# Designing an antibody against a snaclec-like protein

The target is a snaclec agkicetin-C subunit beta-like protein from the wrasse family, Labridae, or possibly one domain of it. Its binding site spans helices, strands and loops, mixing hydrophobic and charged side chains.

Target sequence: MEAVLVKENKTWEEALEYCRDRQSDLVSLMFEAAQKEVLKISNNSQTAQVWTGLRNLADSWLWVDGEKMMYQAWKGDEMPRCPALRHRCGALLPKEGRWESWDCTKKLNFVCHKFGGGN

Starting antibody Fv: VH: QVQLVESGGGVVQPGRSLRLSCAASGFTLSNFNMHWVRQAPGKGLEWVAIIRRLFGRQYYADSVKGRFTISRDNSKNTLHLQMNSLRAEDTAIYYCARLPTGYFGGNYNSDGFVWGQGTTVTVSS VL: QSVLTQPPSVSEAPRQRVTISCSGSSSNIDPDDVNWYQQFPGKAPKLLIYYANKRASGVSDRFSGSKSGTSASLAISGLQSEDEAYYYCAAWDSSRFRMVFGGGTKLTVL

Predicted starting complex, target first:
Amino acid sequence: MEAVLVKENKTWEEALEYCRDRQSDLVSLMFEAAQKEVLKISNNSQTAQVWTGLRNLADSWLWVDGEKMMYQAWKGDEMPRCPALRHRCGALLPKEGRWESWDCTKKLNFVCHKFGGGN
Amino acid sequence: QVQLVESGGGVVQPGRSLRLSCAASGFTLSNFNMHWVRQAPGKGLEWVAIIRRLFGRQYYADSVKGRFTISRDNSKNTLHLQMNSLRAEDTAIYYCARLPTGYFGGNYNSDGFVWGQGTTVTVSS
Amino acid sequence: QSVLTQPPSVSEAPRQRVTISCSGSSSNIDPDDVNWYQQFPGKAPKLLIYYANKRASGVSDRFSGSKSGTSASLAISGLQSEDEAYYYCAAWDSSRFRMVFGGGTKLTVL
């Protein structure tokens, strides 16, 4: 898996749009190996957390790129249930190697999957 | 500029196999989620399969799961649908397509969403 | 049986407005977006609307889309005879990991 850390501060929606404009998506951490690879590049982040493709919609945590959630690394070993309306986006804490629900309007560095070629 | 051209359709007996191809031009096929969609005579559109850009994961409609395989050949910029154990109800025009999948399906901003013109598969005795 | 439900047909007079409904569920339309396709007889489908309300390139502003909860609508204003076609909604189903289509709606311009 090839992931790209973007050292620009964007809201979750802005970050998603950035990745999708480049034929990519916010990263999915669907396997432990993918998590480890993304953690490694995220050590260079300018923010304490980085945005990922985790999103809560209609009571479900999902990867926005449509991949199955087969691996989980929630902080406190507990999936957030019924997160506050603003806290329905998932961030990775690179120092802890854990996920947390976070305020989608906060501007963070973020990780995309490898960018696609233009055409 | 962006174009998809299907081939490989034909008339086959039930239980036989057929392989469809879809040649892409004007874009690199592996940079996008790619779909097969079919339409039986006089019926609506039925989604068949996707091969995803990321990780190359494949997902299938229940009606074809275990019998059909979507794949891509990046060196030839072609998409394929291997159809095994064909049944009469598989009779349809088969389209390959570069489509918006959905918010959680890996949507991309692009004006290159396109359908091919289709290739006809007829499964009859 | 389509996972998404559309009326089989709708009709309206020229220059009027018509809406085509699409009913889904909390595993597709509600948490996700909906796309709309136009298909003329003998032709491949054409994308009209994606992300529920964004028009594809080259699509007239007479076409608009919306969604609310588990339902979506395609609206066509200023109806013209060339709008006669089949219209399909489609959405990604996040619980089944597959795209689902509605059964299609035949639009007749009276």

All structures and binding outcomes here are computed predictions, not measurements. Binder residues are marked VH or VL and numbered sequentially along each chain; unmarked residues belong to the target.

## CDR-H3 and the surface around Val64

Were the binder to carry VH Phe104 to Arg and VH Asn107 to Asp, how would it fare against the starting design? It is predicted to bind far worse, with no reliable placement on the target. VH Phe104 lies against Leu57, Leu62, Trp63 and Val64, while VH Asn107 has no steady partner. A charge plausibly suits that hydrophobic patch poorly, though this step cannot separate the substitutions.

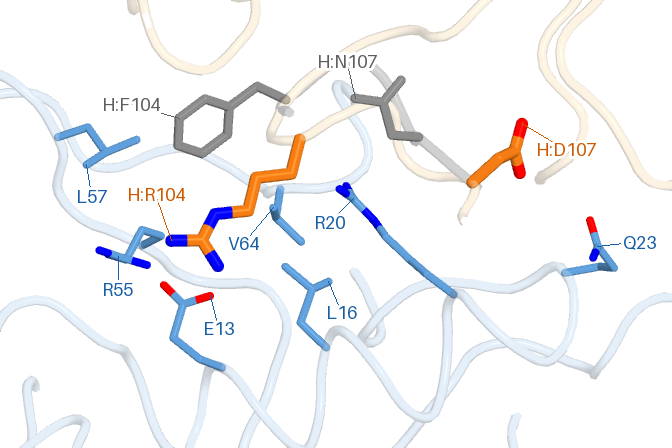
VH Phe104 to Arg and VH Asn107 to Asp are overlaid on the earlier pose near Arg20, Leu57 and Val64, with old side chains gray, new ones orange and target residues blue. In every panel, a dashed line is a polar contact in that particular model; a bond that most other predictions lack is treated as absent in the text.

Is the design a worse binder after VH Asn31 to Ser and VH Tyr103 to Val? No, it is predicted to bind better and becomes the current lead. In CDR-H1, VH Ser31 lets go of Gly116 and Gly117. VH Val103 gives up the tyrosine's packing on Trp12, Leu16 and Leu57 and its hydrogen bonds to Glu13 and Arg55, but adds a backbone-to-backbone hydrogen bond with Val64. The pose shifts, so the gain may reflect a better overall fit.

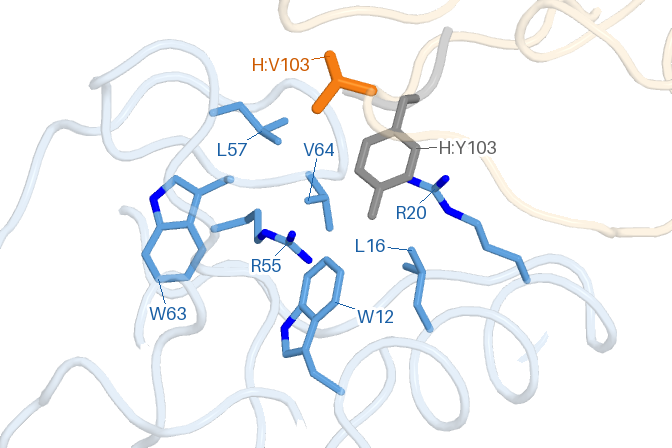
VH Tyr103 to Val is shown with Trp12, Leu16, Leu57 and Val64.

## CDR-H2 and the light chain

Could VH Phe55 to Ile with VL Phe97 to Asn weaken the interaction? Yes, the predicted loss is large, and the pose becomes uncertain. In the lead, VH Phe55 covers Met1, Met30, Phe31 and Ala34, and VL Phe97 in CDR-L3 rests on Lys68. Smaller side chains probably cover these surfaces less well.

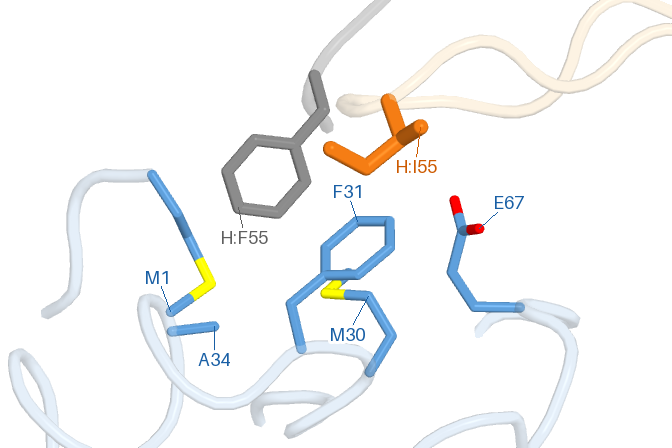
VH Phe55 to Ile is shown with Met1, Met30, Phe31 and Ala34.

Is a variant with VH Leu54 to Tyr and VL Pro31 to Leu expected to keep, gain or lose binding? It is predicted to gain, and both substitutions carry forward. VH Leu54 contacts Glu67 and His113, whereas the tyrosine packs against Asp25, Asp65 and His113 and hydrogen-bonds to the Asp25 backbone. A ring with a polar tip seems suited to this polar surface. In CDR-L1, VL Leu31 reaches hydrophobic Leu57 and Leu62, where the proline has no steady hold, so either change could contribute.

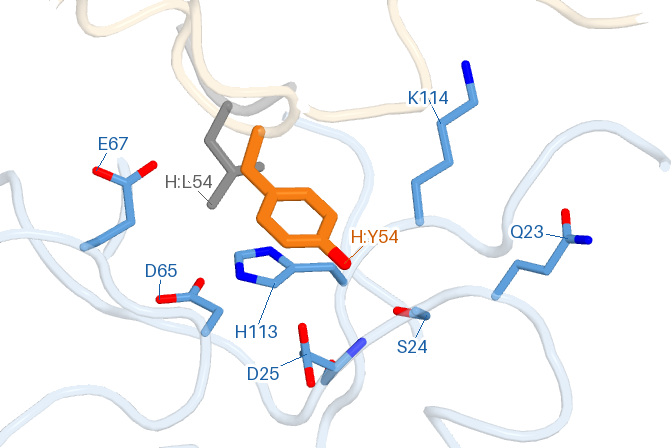
VH Leu54 to Tyr is shown with Asp25, Asp65, Glu67 and His113.

## The heavy-chain loops near Arg20, Asp25 and Met30

How would a binder carrying VH Gly105 to Leu and VH Asn109 to Ser compare with the current lead? It is predicted to bind worse. VH Leu105 keeps the glycine's backbone hydrogen bond to Arg20, and VH Ser109 loses only glancing contacts. Nearby, however, backbone bonds from VH Val103 to Val64 and from VH Phe104 to Arg20 disappear. Glycine's flexibility may help CDR-H3 settle into place.

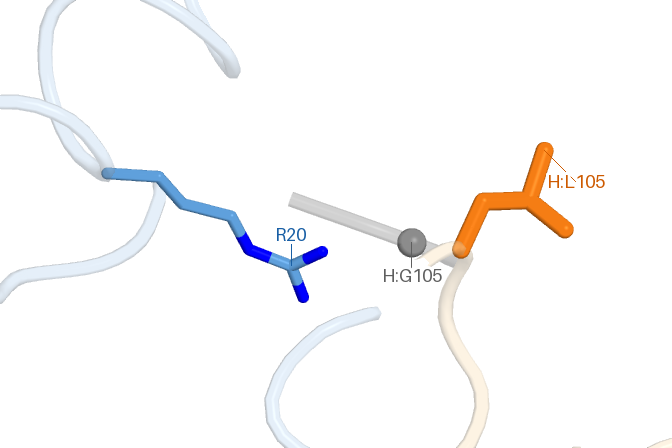
VH Gly105 to Leu is shown beside Arg20.

Does binding suffer with VH Arg52 to Asn, VH Tyr54 to Ser, VH Gly105 to Thr and VH Asn107 to Val? Yes, it is predicted to be far weaker. VH Asn52 hydrogen-bonds to Glu67 but lacks the arginine's salt bridge there and its bond to the Asp65 backbone. VH Ser54 only grazes the target, and VH Thr105 releases Arg20. VH Val107 trades a hydrogen bond with Asp21 for packing on Glu17 and Arg20, which apparently cannot compensate.

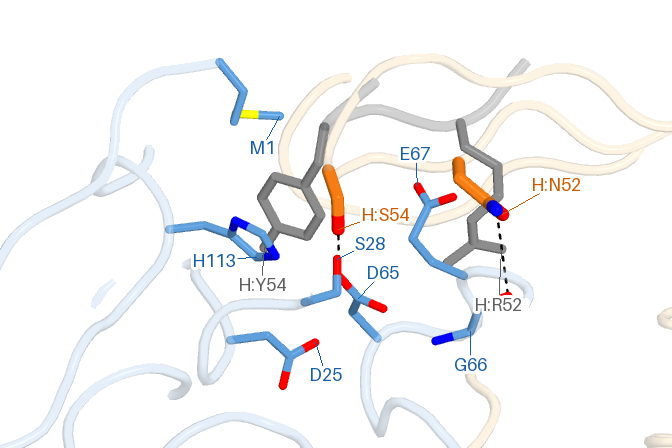
VH Tyr54 to Ser and VH Arg52 to Asn are shown with Asp25, Asp65, Glu67 and His113.

Could combining VH Gly26 to Arg, VH Phe55 to Met, VH Asn109 to Ser and VL Phe97 to Tyr weaken the interaction? Yes, it is expected to. VH Met55 holds only Phe31, where the ring also reaches Met1, Met30, Ala34, Glu67 and His113, and neighboring VH Tyr54 slips off Asp25 and Asp65. VH Arg26 loses a backbone bond to Asn119, VH Ser109 stays marginal, and VL Tyr97 preserves packing on Glu67 and Lys68. The loosened CDR-H2 is a plausible cause.

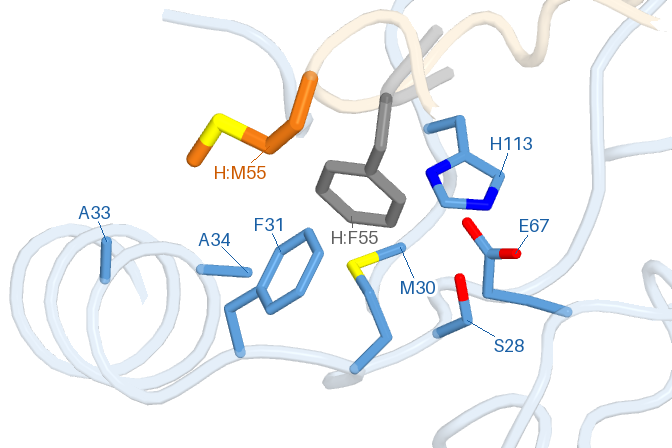
VH Phe55 to Met is shown with Met30, Phe31, Ala34 and His113.

Should VH Tyr54 to Leu with VH Val103 to Tyr keep, gain or lose binding? A large loss is expected from restoring these starting residues. VH Leu54 retains His113 but not Asp25 or Asp65. VH Tyr103 reaches Leu16 and Leu57 but lacks the valine's backbone bond with Val64. Losing hydrogen bonds in both loops may outweigh a new salt bridge between VH Arg53 and Asp25.

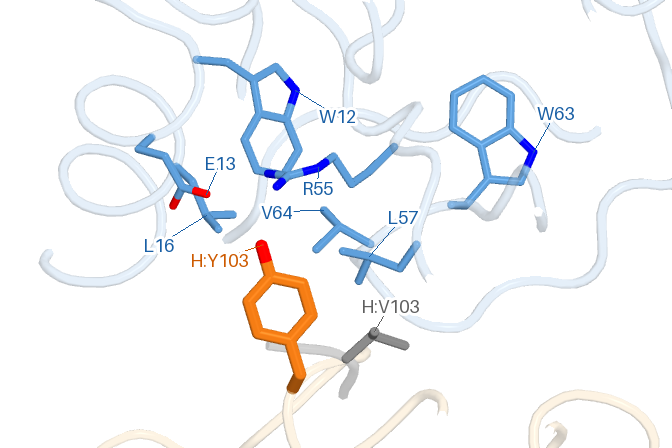
VH Val103 to Tyr is shown with Leu16, Leu57 and Val64.

Were the lead to carry VH Phe32 to Tyr and VH Phe104 to Val, how would it fare? It is expected to bind worse. VH Tyr32 keeps Gln23, adds Gly116 and hydrogen-bonds to the Gly117 backbone. VH Val104 still contacts Leu16, Leu57 and Val64 but misses Trp12 and Arg55, which the phenylalanine reaches. Valine may be too short to fill this patch.

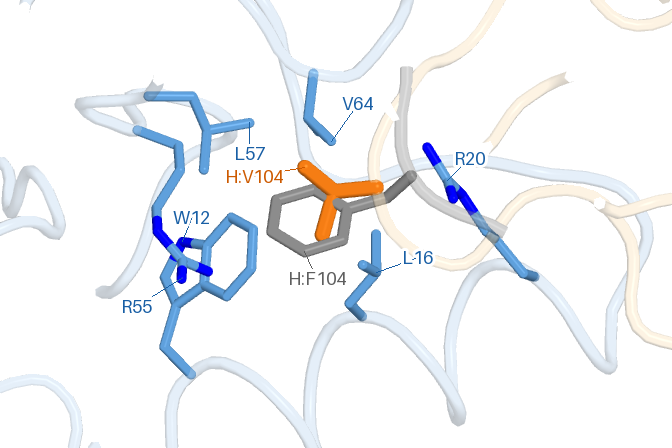
VH Phe104 to Val is shown with Trp12, Arg55, Leu57 and Val64.

## CDR-H2 and its polar surroundings

Is the design a worse binder after VH Phe55 to Asn and VH Arg57 to Glu? Yes, far worse by prediction. VH Asn55 keeps only Met30 and Phe31, and VH Glu57 abandons the arginine's packing on Met30, Phe31 and Met70. VH Tyr54 again leaves Asp25 and Asp65. Shorter polar side chains probably cover this hydrophobic area poorly, and acidic Glu67 nearby may repel the glutamate.

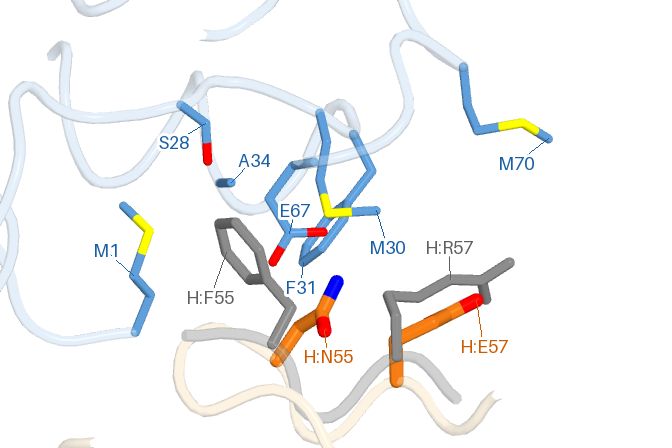
VH Phe55 to Asn and VH Arg57 to Glu are shown with Met30, Phe31, Glu67 and Met70.

Might VH Arg52 to Ser with VH Tyr54 to Thr weaken the interaction? Yes, a severe loss is predicted, and no dependable pose emerges. Serine cannot form the arginine's salt bridge with Glu67, and threonine is probably too short to span Asp25, Asp65 and His113 as tyrosine does.

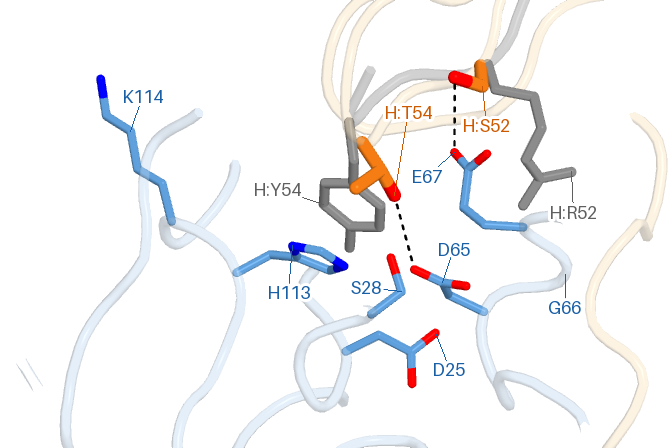
VH Tyr54 to Thr and VH Arg52 to Ser are shown with Asp25, Asp65, Glu67 and His113.

What is expected of VH Arg52 to Lys, VH Arg57 to Pro, VH Tyr59 to Phe and VH Arg98 to Lys together? Predicted binding falls sharply, with the complex too uncertain to read. Lysine keeps the charge of VH Arg52 but not its broad hydrogen-bonding group, and proline could distort the loop while uncovering Met30 and Met70. VH Tyr59 and VH Arg98 only brush the target in the lead, though no single culprit can be identified.

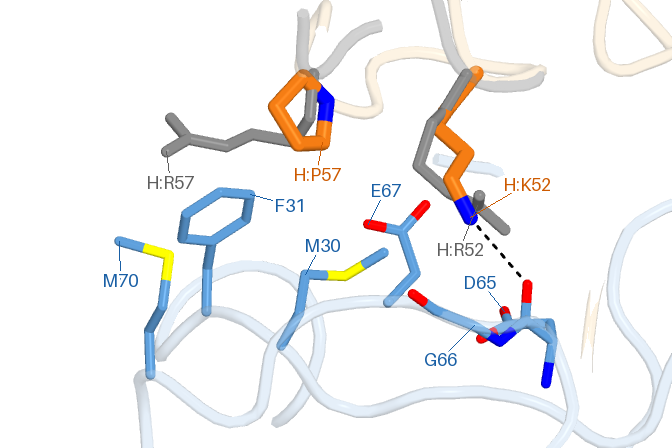
VH Arg52 to Lys and VH Arg57 to Pro are shown with Met30, Asp65, Glu67 and Met70.

How would the binder fare with VH Arg53 to Ala and VH Gly106 to Ala? It is predicted to bind far worse, and it finds no convincing position. Alanine cannot supply the side-chain hydrogen bond from VH Arg53 to the Gln23 backbone. VH Gly106 merely skims Arg20, but may matter for the shape of CDR-H3.

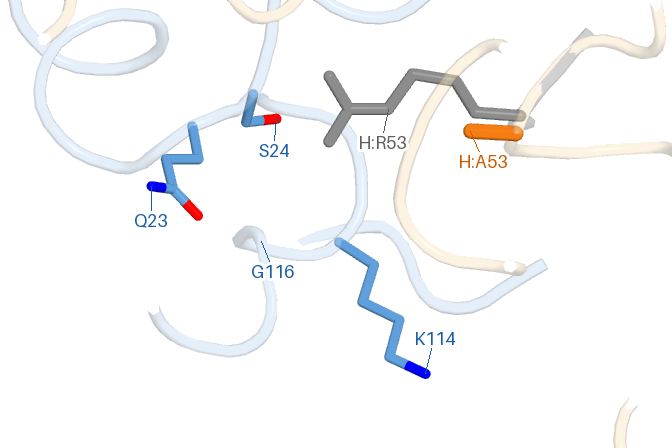
VH Arg53 to Ala is overlaid on the earlier pose near Gln23, Ser24 and Lys114.

## CDR-H3 and the CDR1 loops

Is the lead a worse binder after VH Gly26 to Ser and VH Val103 to Tyr? No, it is predicted to bind about the same, so the lead stays. VH Ser26 loses the backbone bond to Asn119. VH Tyr103 packs on Val64 without the valine's backbone bonds, while VH Phe104 leaves Trp12 and Leu16 for Leu62. The contacts do not explain why these losses are tolerated.

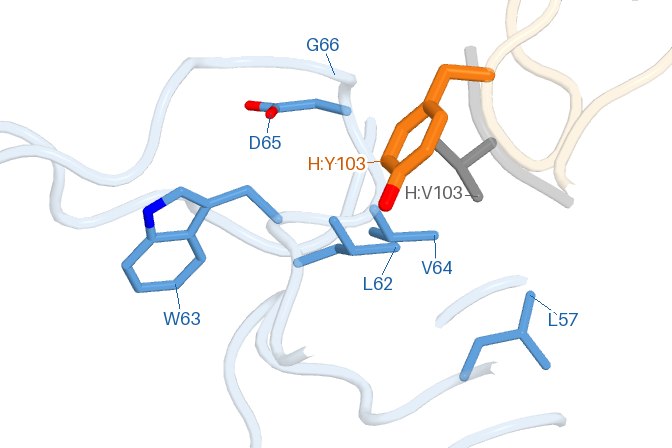
VH Val103 to Tyr is shown with Leu57, Leu62 and Val64.

Could VH Phe32 to Tyr, VH Val103 to Tyr, VH Phe104 to Leu and VL Asp32 to Gly weaken the interaction? That is unlikely; they are predicted to strengthen it, and this step gives the new lead. Here VH Tyr103 keeps the valine's backbone bonds to Arg20 and Val64 while extending its packing to Leu57, Trp63 and Gly66. VH Leu104 loses Leu16 and Arg20 but retains Trp12, Arg55, Leu57 and Val64. VH Tyr32 only grazes the target, and neither VL Asp32 nor VL Gly32 has a steady partner. The leucine may leave room for the neighboring tyrosine, though no variant isolates that effect.

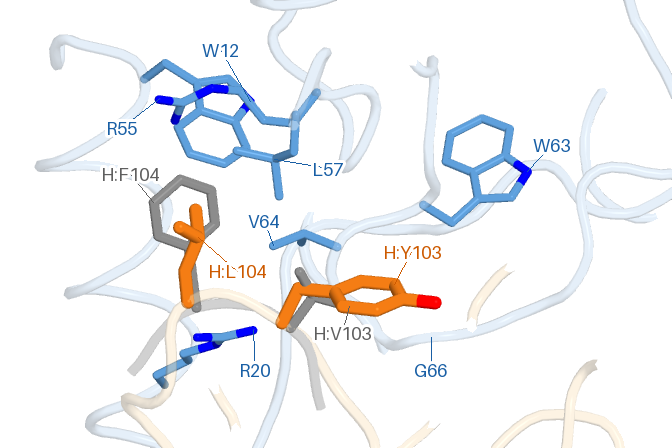
VH Phe104 to Leu and VH Val103 to Tyr are shown with Trp12, Arg20, Leu57, Trp63 and Val64.

## What the target wants

This last lead is the best design overall, with a confidently modelled interface and far better predicted binding than the start. It carries VH Ser31, VH Tyr32, VH Tyr54, VH Leu104, VL Leu31 and VL Gly32, with VH Tyr103 restored.

Final sequence: VH: QVQLVESGGGVVQPGRSLRLSCAASGFTLSSYNMHWVRQAPGKGLEWVAIIRRYFGRQYYADSVKGRFTISRDNSKNTLHLQMNSLRAEDTAIYYCARLPTGYLGGNYNSDGFVWGQGTTVTVSS VL: QSVLTQPPSVSEAPRQRVTISCSGSSSNIDLGDVNWYQQFPGKAPKLLIYYANKRASGVSDRFSGSKSGTSASLAISGLQSEDEAYYYCAAWDSSRFRMVFGGGTKLTVL

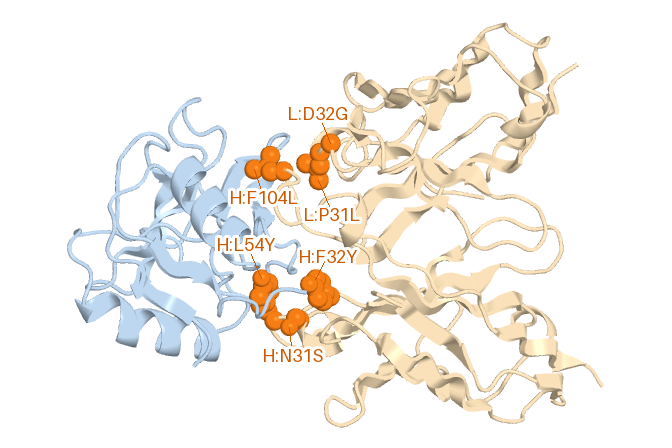
The whole final complex is shown with the target pale blue, the binder pale orange and side chains that differ from the start as orange spheres.

Every step combines substitutions, so preferences at single positions are inferences. In CDR-H2, the predictions favor VH Arg52 paired with Glu67, VH Arg53 bonded to the Gln23 backbone, and VH Tyr54 spanning Asp25, Asp65 and His113. Around Met30, they favor the aromatic VH Phe55 and the long VH Arg57.

On the patch around Leu57 and Val64, they favor hydrophobic side chains that fit together: VH Tyr103 beside VH Leu104, supported by VL Leu31. Valine also serves at VH position 103, where tyrosine's value depends on the rest of the design. Backbone hydrogen bonds to Arg20 and Val64 appear in every improved lead.

The predictions argue against shortening the CDR-H2 contact residues, placing a charge or a small valine at VH position 104, and adding bulk at VH Gly105 or VH Gly106.